# Minibinder variants against a Polyangiaceae PqqD family protein

Target, a PqqD family protein from Polyangiaceae: MTEPRLPRPNPQVLFTELDDGTGVLLHLDTKFYFTLNAAAVIVWKSLAEPIAEPGVIAERITSLFRVDRETAARDVDSVLREMLEDGLVLPA

Starting minibinder, 86 residues: NNEEDKNGRYPVKRYEDSIEEMKEILEEAKKKGWSKEELGKKRAVFVKKEAKLVAKEDPDRTEEEAAREFTAVFNAFAEAWFKQNQ

Computed backbone of the complex, before any changes:
Amino acid sequence: MTEPRLPRPNPQVLFTELDDGTGVLLHLDTKFYFTLNAAAVIVWKSLAEPIAEPGVIAERITSLFRVDRETAARDVDSVLREMLEDGLVLPA
Amino acid sequence: NNEEDKNGRYPVKRYEDSIEEMKEILEEAKKKGWSKEELGKKRAVFVKKEAKLVAKEDPDRTEEEAAREFTAVFNAFAEAWFKQNQ
């Protein structure tokens, strides 16, 4: 079994980060507005990187938020699933 | 708070015509050559209106929180818009 490829940011989604590390996504087509907590911001930013893989993202979450690796991996998967459902990211 | 609420959820909201209104403000700014100060005044009026709507609809959000979010949204939208429209 191969690992699933990460989705990519939808180019019609505008991202901005606030000074407290949280963020906002604005979907220019659906006109929906989404808030991101600090961990979700890390997930979003990681998807734009050329080396983005689920394990890399989970490792970053673990190092930044003092959460165990399994919890981080599960949370990353959950956030990505929600982003896919909302059209914020596109299937690989 | 850096903690994700249950399953990493975040609020989902739809805002009628907010994008169109931001476009109209920026188009007028370009047409009339507004200074950064004048654009900021128009942004503040837009942000105050949107933040009041959010606070009215969501008891867990303050107008101040929503205003910070909409200010950030406007600034990001404006930056992208001016790059595209010179």

The site centers on the target's β-strands, which present aliphatic side chains (L14, L18, V24, L26) and an aromatic run (F32, Y33, F34). Target loops carrying D19, D20, L28 and N37 border it, along with helical residues such as V79 and D86. In the starting design, the binder lays strand 1 against the aromatic run and helix 3 across the aliphatic patch, while its helix 1 reaches target L26, L28 and K31.

All structures and binding outcomes here are computational estimates, and none has been measured. Each trial mutates the running best and is compared with it.

## The N-terminal loop and the face of helix 3

Trial 1. Taken on its own, E4A is predicted to be neutral for binding. Binder E4, in the N-terminal loop, only grazes target N37 and D75. Alanine keeps no lasting contact and the pose shifts, so the glutamate seems to contribute little. The starting design remains the running best.

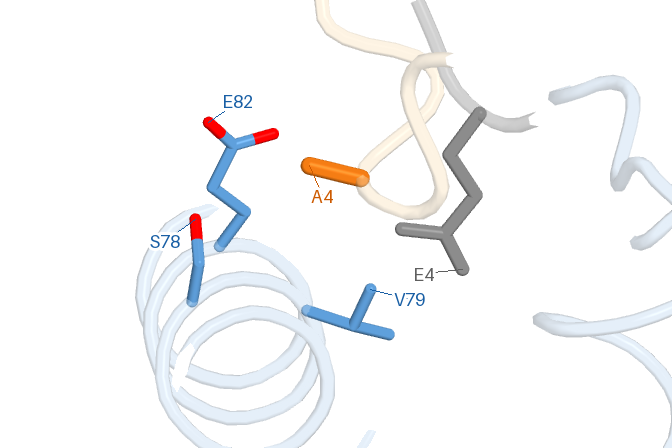
E4A with the old binder laid onto the new pose, showing the old side chain in gray, the new one in orange and target S78, V79 and E82 in blue. In every panel, a dashed line is a polar contact in that particular model; the description keeps to bonds found in a majority of the models.

Trial 2. Model output for N2M: essentially unaltered binding to the target. Asparagine and methionine both just brush target N37 from this loop position. A hydrophobic side chain generally needs a surface to bury against, and this one apparently finds none. The mutation is not kept.

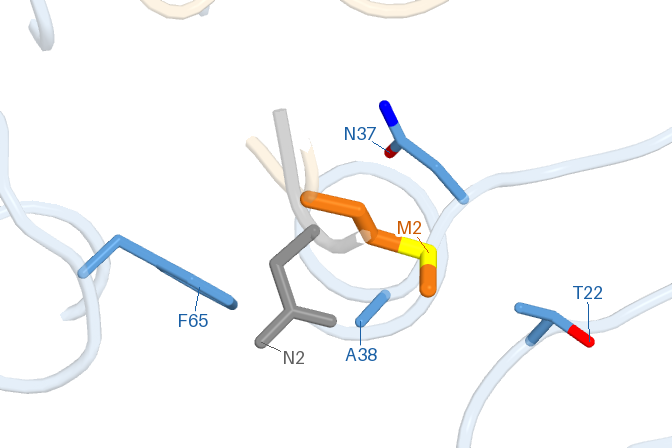
N2M, shown with target T22, N37, A38 and F65.

Trial 3. The predicted effect of V73E/A80L on binding is strongly detrimental. On helix 3, binder V73 rests against target V24 and Y33, while binder A80 scarcely reaches target L14. The variant cannot be placed reliably, so its contacts are unknown. Burying a carboxylate in a hydrophobic patch is a likely cause, though the leucine's share cannot be separated.

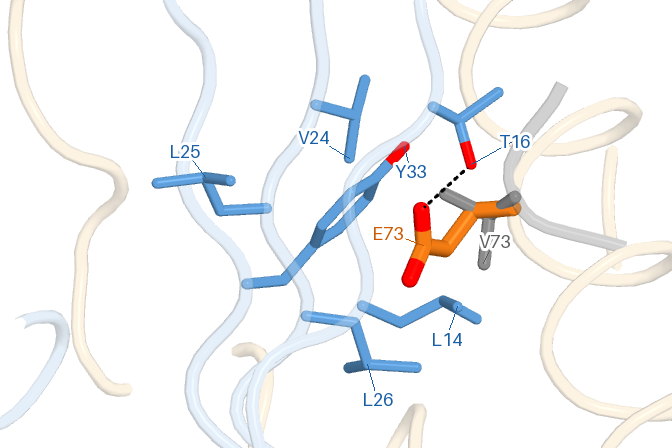
V73E, shown with target L14, T16, V24, L25, L26 and Y33.

Trial 4. Taken as a pair, R9Y/A72L is predicted to disfavor binding. Binder R9, in the loop, has no regular partner, and binder A72, on helix 3, sits against target L18. The variant's pose is uncertain. Leucine may crowd a spot that suits a methyl group, but the tyrosine could also be responsible.

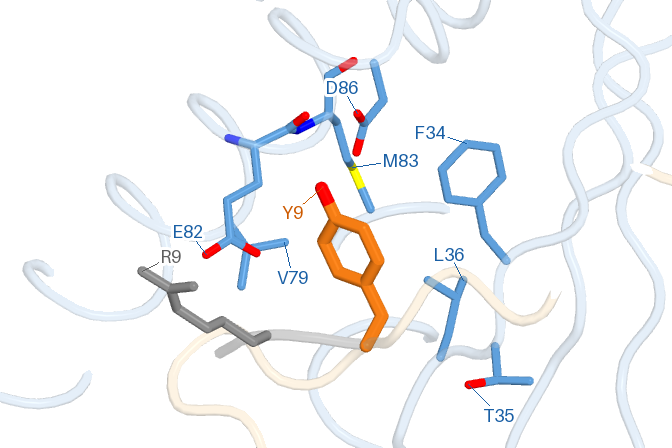
R9Y with the variant laid onto the earlier design's pose, alongside target F34, T35, L36, V79, E82, M83 and D86.

Trial 5. Model output for E4D: about the same binding to the target. Aspartate keeps the charge but is one carbon shorter, and the faint contacts with target N37 and D75 lapse. Binder F77 also leaves target L14. As with alanine, little seems to depend on this loop side chain, and E4 stays.

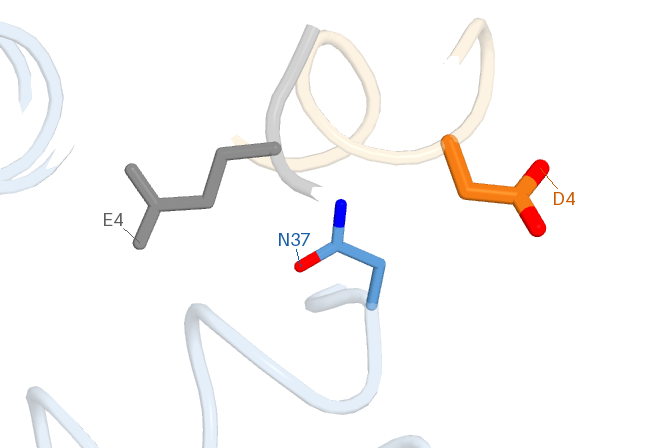
E4D and target N37, with the old binder laid onto the new pose.

Trial 6. The computed effect of E69P on binding is detrimental. Binder E69, on helix 3, lies against target V24 and Y33 and hydrogen-bonds to the tyrosine. With proline, no dependable pose emerges. Proline lacks the reach and polar tip of glutamate and can distort a helix, and either could explain the decline.

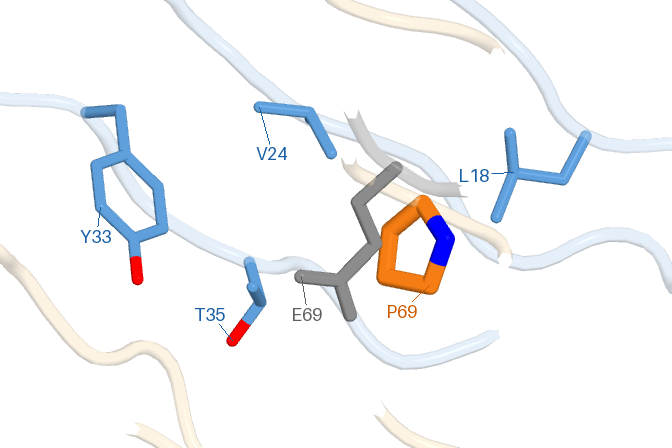
E69P, shown with target L18, V24, Y33 and T35.

Trial 7. Taken together, R68E/A72V is predicted to disfavor binding strongly. Both helix 3 positions meet target L18, binder R68 lightly and binder A72 more firmly. The variant has no trustworthy placement. Glutamate might be repelled by target D19 and D20, and β-branched valine is bulkier than alanine and less suited to a helix. The trial does not distinguish these possibilities.

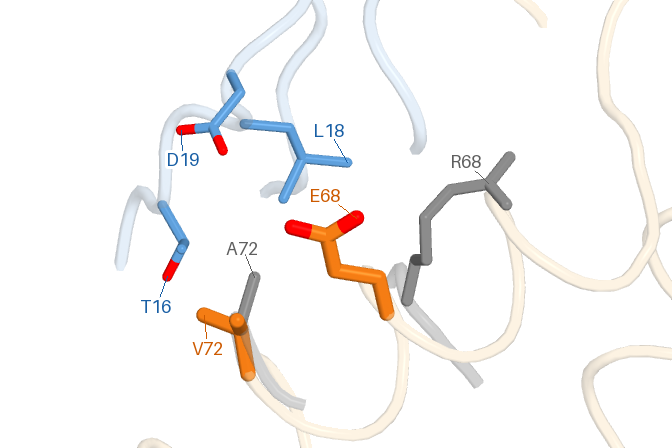
R68E/A72V, shown with target T16, L18 and D19.

Trial 8. Model output for V12W/A76F: impaired binding to the target. Binder V12, on strand 1, nestles against target F32 and F34, and binder A76, on helix 3, skims target L14 and T16. The new pose is too uncertain to read. One or both aromatic replacements may be too large for the available space.

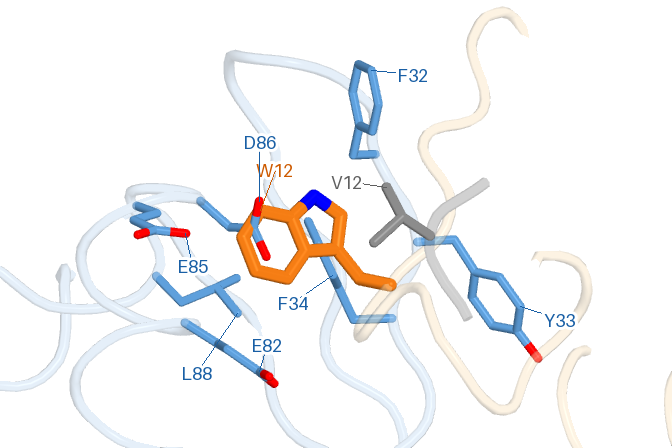
V12W with the variant laid onto the earlier design's pose, alongside target F32, Y33, F34, E82, E85, D86 and L88.

Trial 9. The modelled effect of E69K on binding is detrimental. Lysine replaces the glutamate that contacts target V24 and Y33, and the binder again lacks a reliable pose. Since lysine is comfortable in helices, the weakness it shares with proline may be the missing carboxylate, which can accept a hydrogen bond from target Y33.

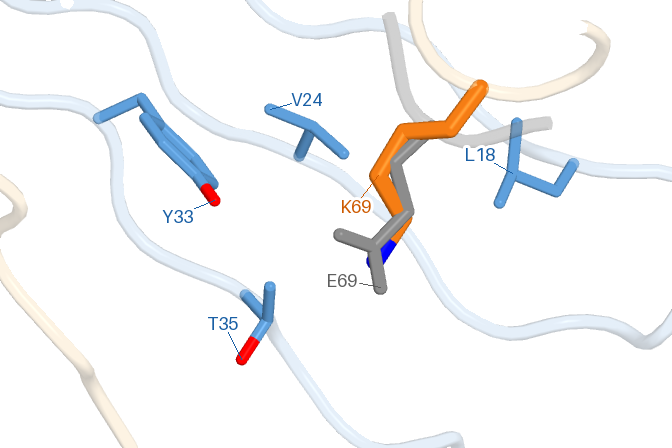
E69K, shown with target L18, V24, Y33 and T35.

Trial 10. Taken on its own, R68V is predicted to be binding-neutral. The arginine's glancing contact with target L18 disappears. Binder V73 and F77 pick up target L26, while F77 loses target L14. Arginine thus seems dispensable in this design, suggesting that its removal alone does not explain trial 7. The starting design is still the running best.

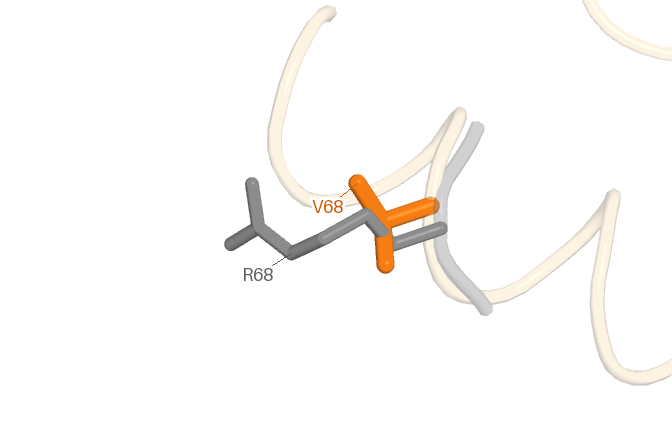
R68V, with no target residue close enough to be drawn.

## Strand 1 and the target's aromatic run

Trial 11. Model output for K13M: binding to the target essentially unchanged. Binder K13, on strand 1, grazes target Y33. Methionine extends this to target K31 and F32, but the contacts all remain marginal and probably bury little surface. The mutation is not carried forward.

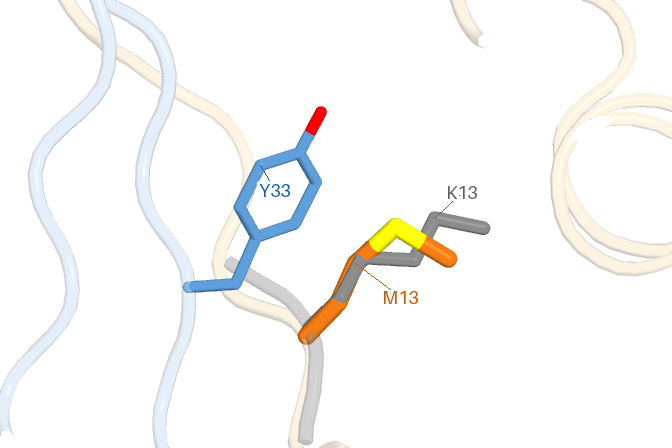
K13M, shown with target Y33.

Trial 12. The predicted effect of D17V on binding is strongly favorable, and the variant becomes the running best. Binder D17, in the loop just after strand 1, has no stable contact. Valine settles against target F32, and its backbone hydrogen-bonds to that of target K31.

The pose shifts as well. Binder K13 gains a backbone hydrogen bond with target T35, and binder R9 meets target D75 in a salt bridge, while binder I19 and F77 lose target L26 and L14, respectively. Valine favors extended backbones and suits an aromatic neighbor better than aspartate does, so it plausibly helps strand 1 pair with the target's strand.

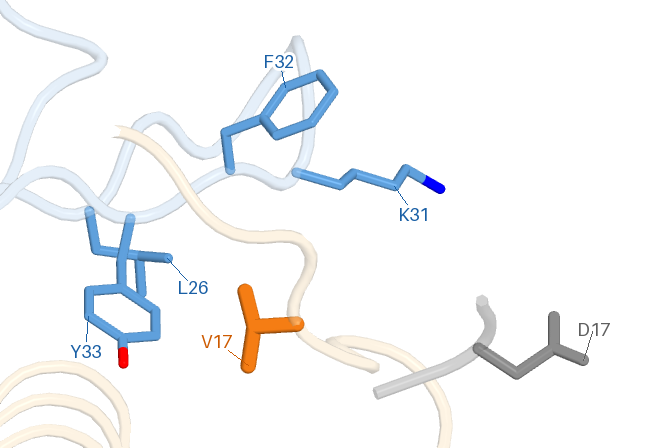
D17V and target L26, K31, F32 and Y33, with the old binder laid onto the new pose.

Trial 13. Taken alone, E16M is expected to disfavor binding. At this strand 1 position, glutamate and methionine both lie against target F32, and binder V17 adds a contact with target Y33. The contacts do not explain the decline, and E16 is retained.

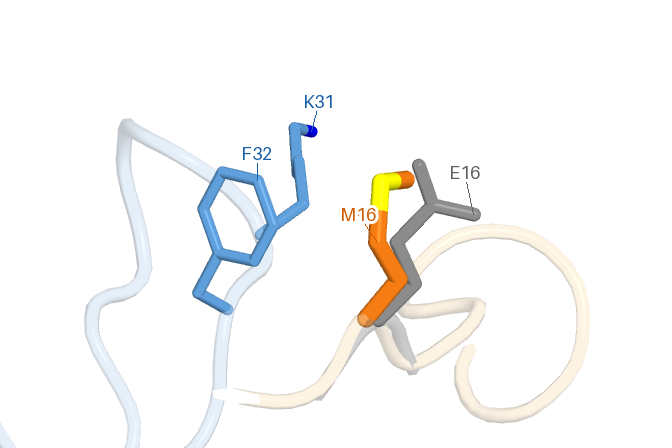
E16M, shown with target K31 and F32.

Trial 14. Model output for Y15H: weaker binding to the target. Binder Y15, on strand 1, pairs its backbone with target Y33 and leans on target Y33 and T35. Histidine holds none of these contacts. The backbone bond from binder K13 to target T35 also goes, as does the contact of binder A80 with target L14. The larger tyrosine ring probably helps seat the strand.

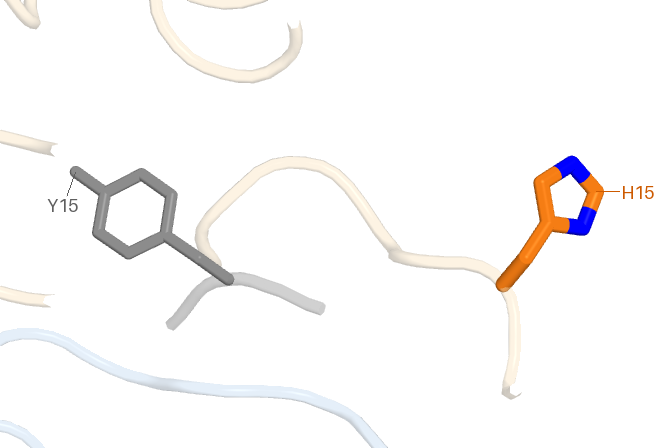
Y15H with the old binder laid onto the new pose and no target residue close enough to be drawn.

## The target's leucine patch

Trial 15. The computed effect of I19L/A80W on binding is favorable, and both mutations join D17V in the running best. On helix 1, binder L19 keeps the isoleucine's contacts with target L28 and K31 and adds target L26. On helix 3, binder W80 spans target L14 and L28, where alanine reaches only L14. Fuller coverage of these leucines likely buries more hydrophobic surface, but neither mutation can be credited alone.

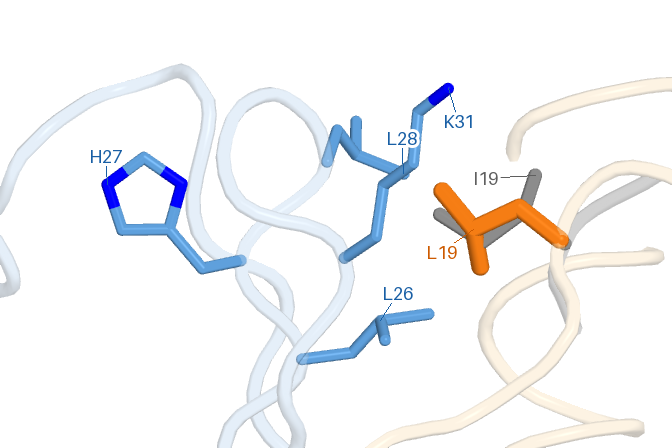
I19L, shown with target L26, H27, L28 and K31.

## Around target Y33, T35 and N37

Trial 16. Taken on its own, Y10R is predicted to favor binding, and it is carried forward. Binder Y10, in the loop before strand 1, lies among target A39, A40, V43, D75, V76 and V79, whereas arginine only brushes target N37. Binder N7 also loses target E82, and binder R9 gives up its packing and salt bridge with target D75.

In exchange, binder P11 forms a backbone hydrogen bond with target N37 and rests on target V79, while binder D5 meets target N37. The benefit seems indirect: replacing the tyrosine may let the loop settle where it continues the backbone pairing of strand 1.

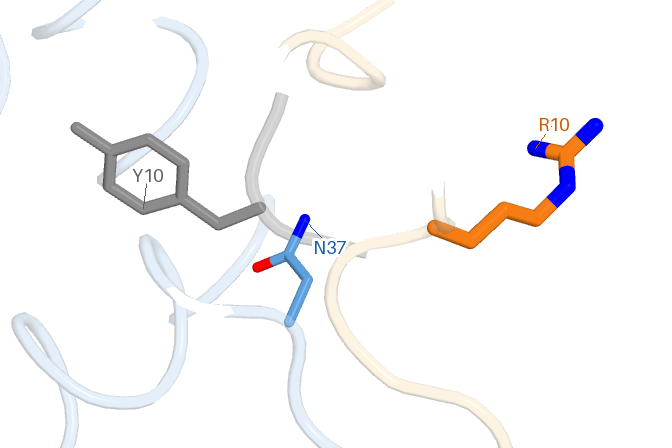
Y10R and target N37, with the old binder laid onto the new pose.

Trial 17. Model output for E69I/W80K: reduced binding to the target. In the running best, binder E69 contacts target V24 and T35, and isoleucine trades V24 for target Y33. Binder K80 still reaches target L14 and L28. Elsewhere, binder V17 loses its packing against target K31 and F32, and binder A72 leaves target T16. A charged lysine probably covers leucines less well than an indole ring, but either helix 3 mutation could be responsible.

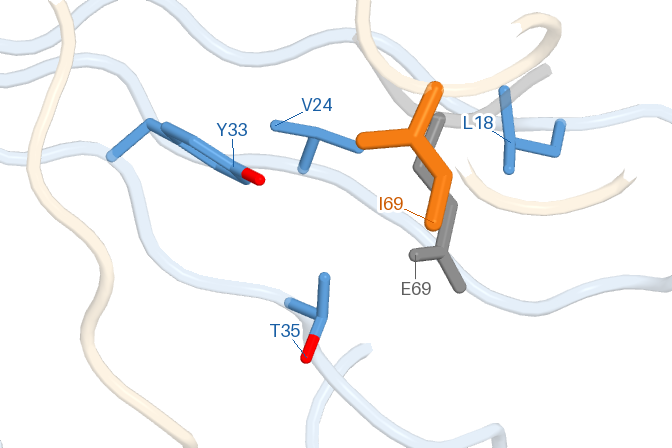
E69I, shown with target L18, V24, Y33 and T35.

Trial 18. The modelled effect of Y15H on binding, now in the updated running best, is again detrimental. Histidine this time keeps the backbone bond and packing with target Y33 but loses target T35. Binder R14 loses its salt bridge to target D86, and binder V17 its packing against target K31. Binder R61 switches its hydrogen bond from target T35 to Y33, and binder V12 gains target M83. Both histidine variants lose the contact between position 15 and target T35, suggesting that tyrosine's reach matters.

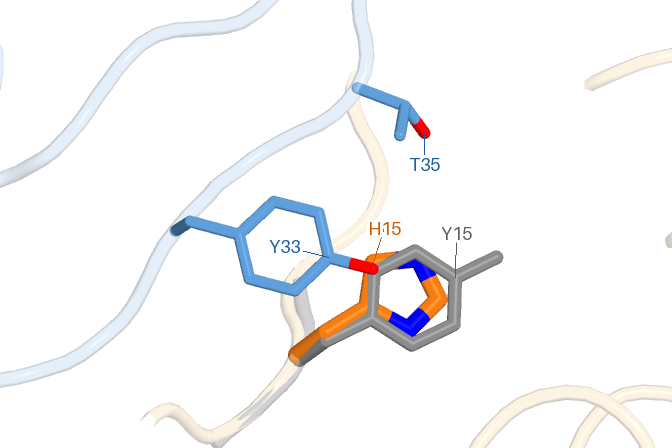
Y15H, shown with target Y33 and T35.

Trial 19. Taken by itself, P11R is predicted to disfavor binding. Arginine preserves this loop position's backbone bond with target N37 and its contact with target V79. It adds packing against target N37 and D75 and a salt bridge to the latter, while binder D5 loses target N37. The contacts alone do not account for the result. Proline's rigidity may help hold the loop in shape, and P11 stays.

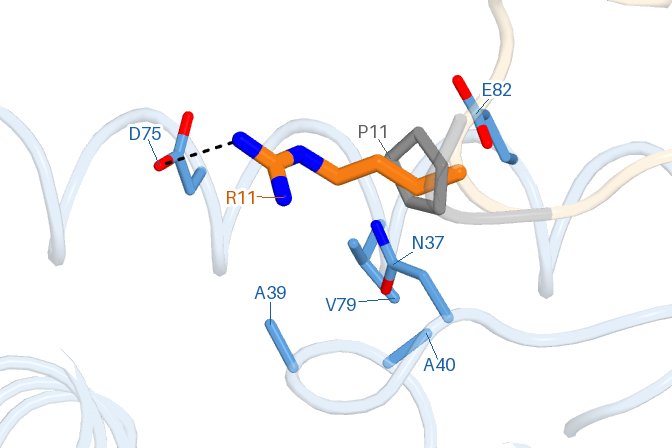
P11R, shown with target N37, A39, A40, D75, V79 and E82.

## The whole interface

The best design overall is Y10R/D17V/I19L/A80W. It has a confidently modelled interface and is predicted to bind far better than the starting design.

Final sequence: NNEEDKNGRRPVKRYEVSLEEMKEILEEAKKKGWSKEELGKKRAVFVKKEAKLVAKEDPDRTEEEAAREFTAVFNAFAEWWFKQNQ

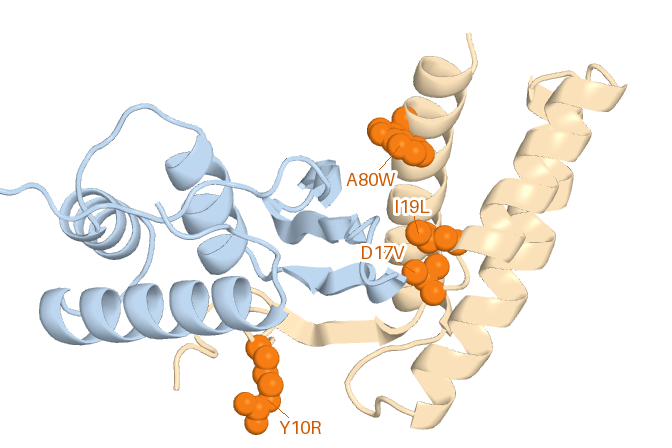
The whole final complex, with the target in pale blue, the binder in pale orange and the side chains that differ from the start as orange spheres.

The predictions favor a binder that pairs its backbone with the target's strand and the adjoining loop. Binder P11, K13, Y15 and V17 hydrogen-bond to target N37, T35, Y33 and K31, respectively. The preferred side chains are proline at 11, a tyrosine at 15 that spans target Y33 and T35, and above all valine in place of aspartate at 17, against target F32. Arginine is favored over tyrosine at binder position 10, although it makes little contact itself.

Beside the strand, the predictions favor hydrophobic cover for target L14, V24, L26 and L28, supplied by binder L19, V73, F77 and W80. The gain from L19 and W80 is seen only as a pair. Glutamate remains the preferred residue at binder positions 16 and 69, whereas positions 2, 4, 13 and 68 tolerate the single substitutions tried in the starting design.

The models disfavor arginine at binder position 11, histidine at 15, methionine at 16, and proline or lysine at 69. With less certainty, because the mutations come in pairs, they also argue against glutamate at 68 or 73, lysine at 80, and extra bulk at 12, 72 or 76.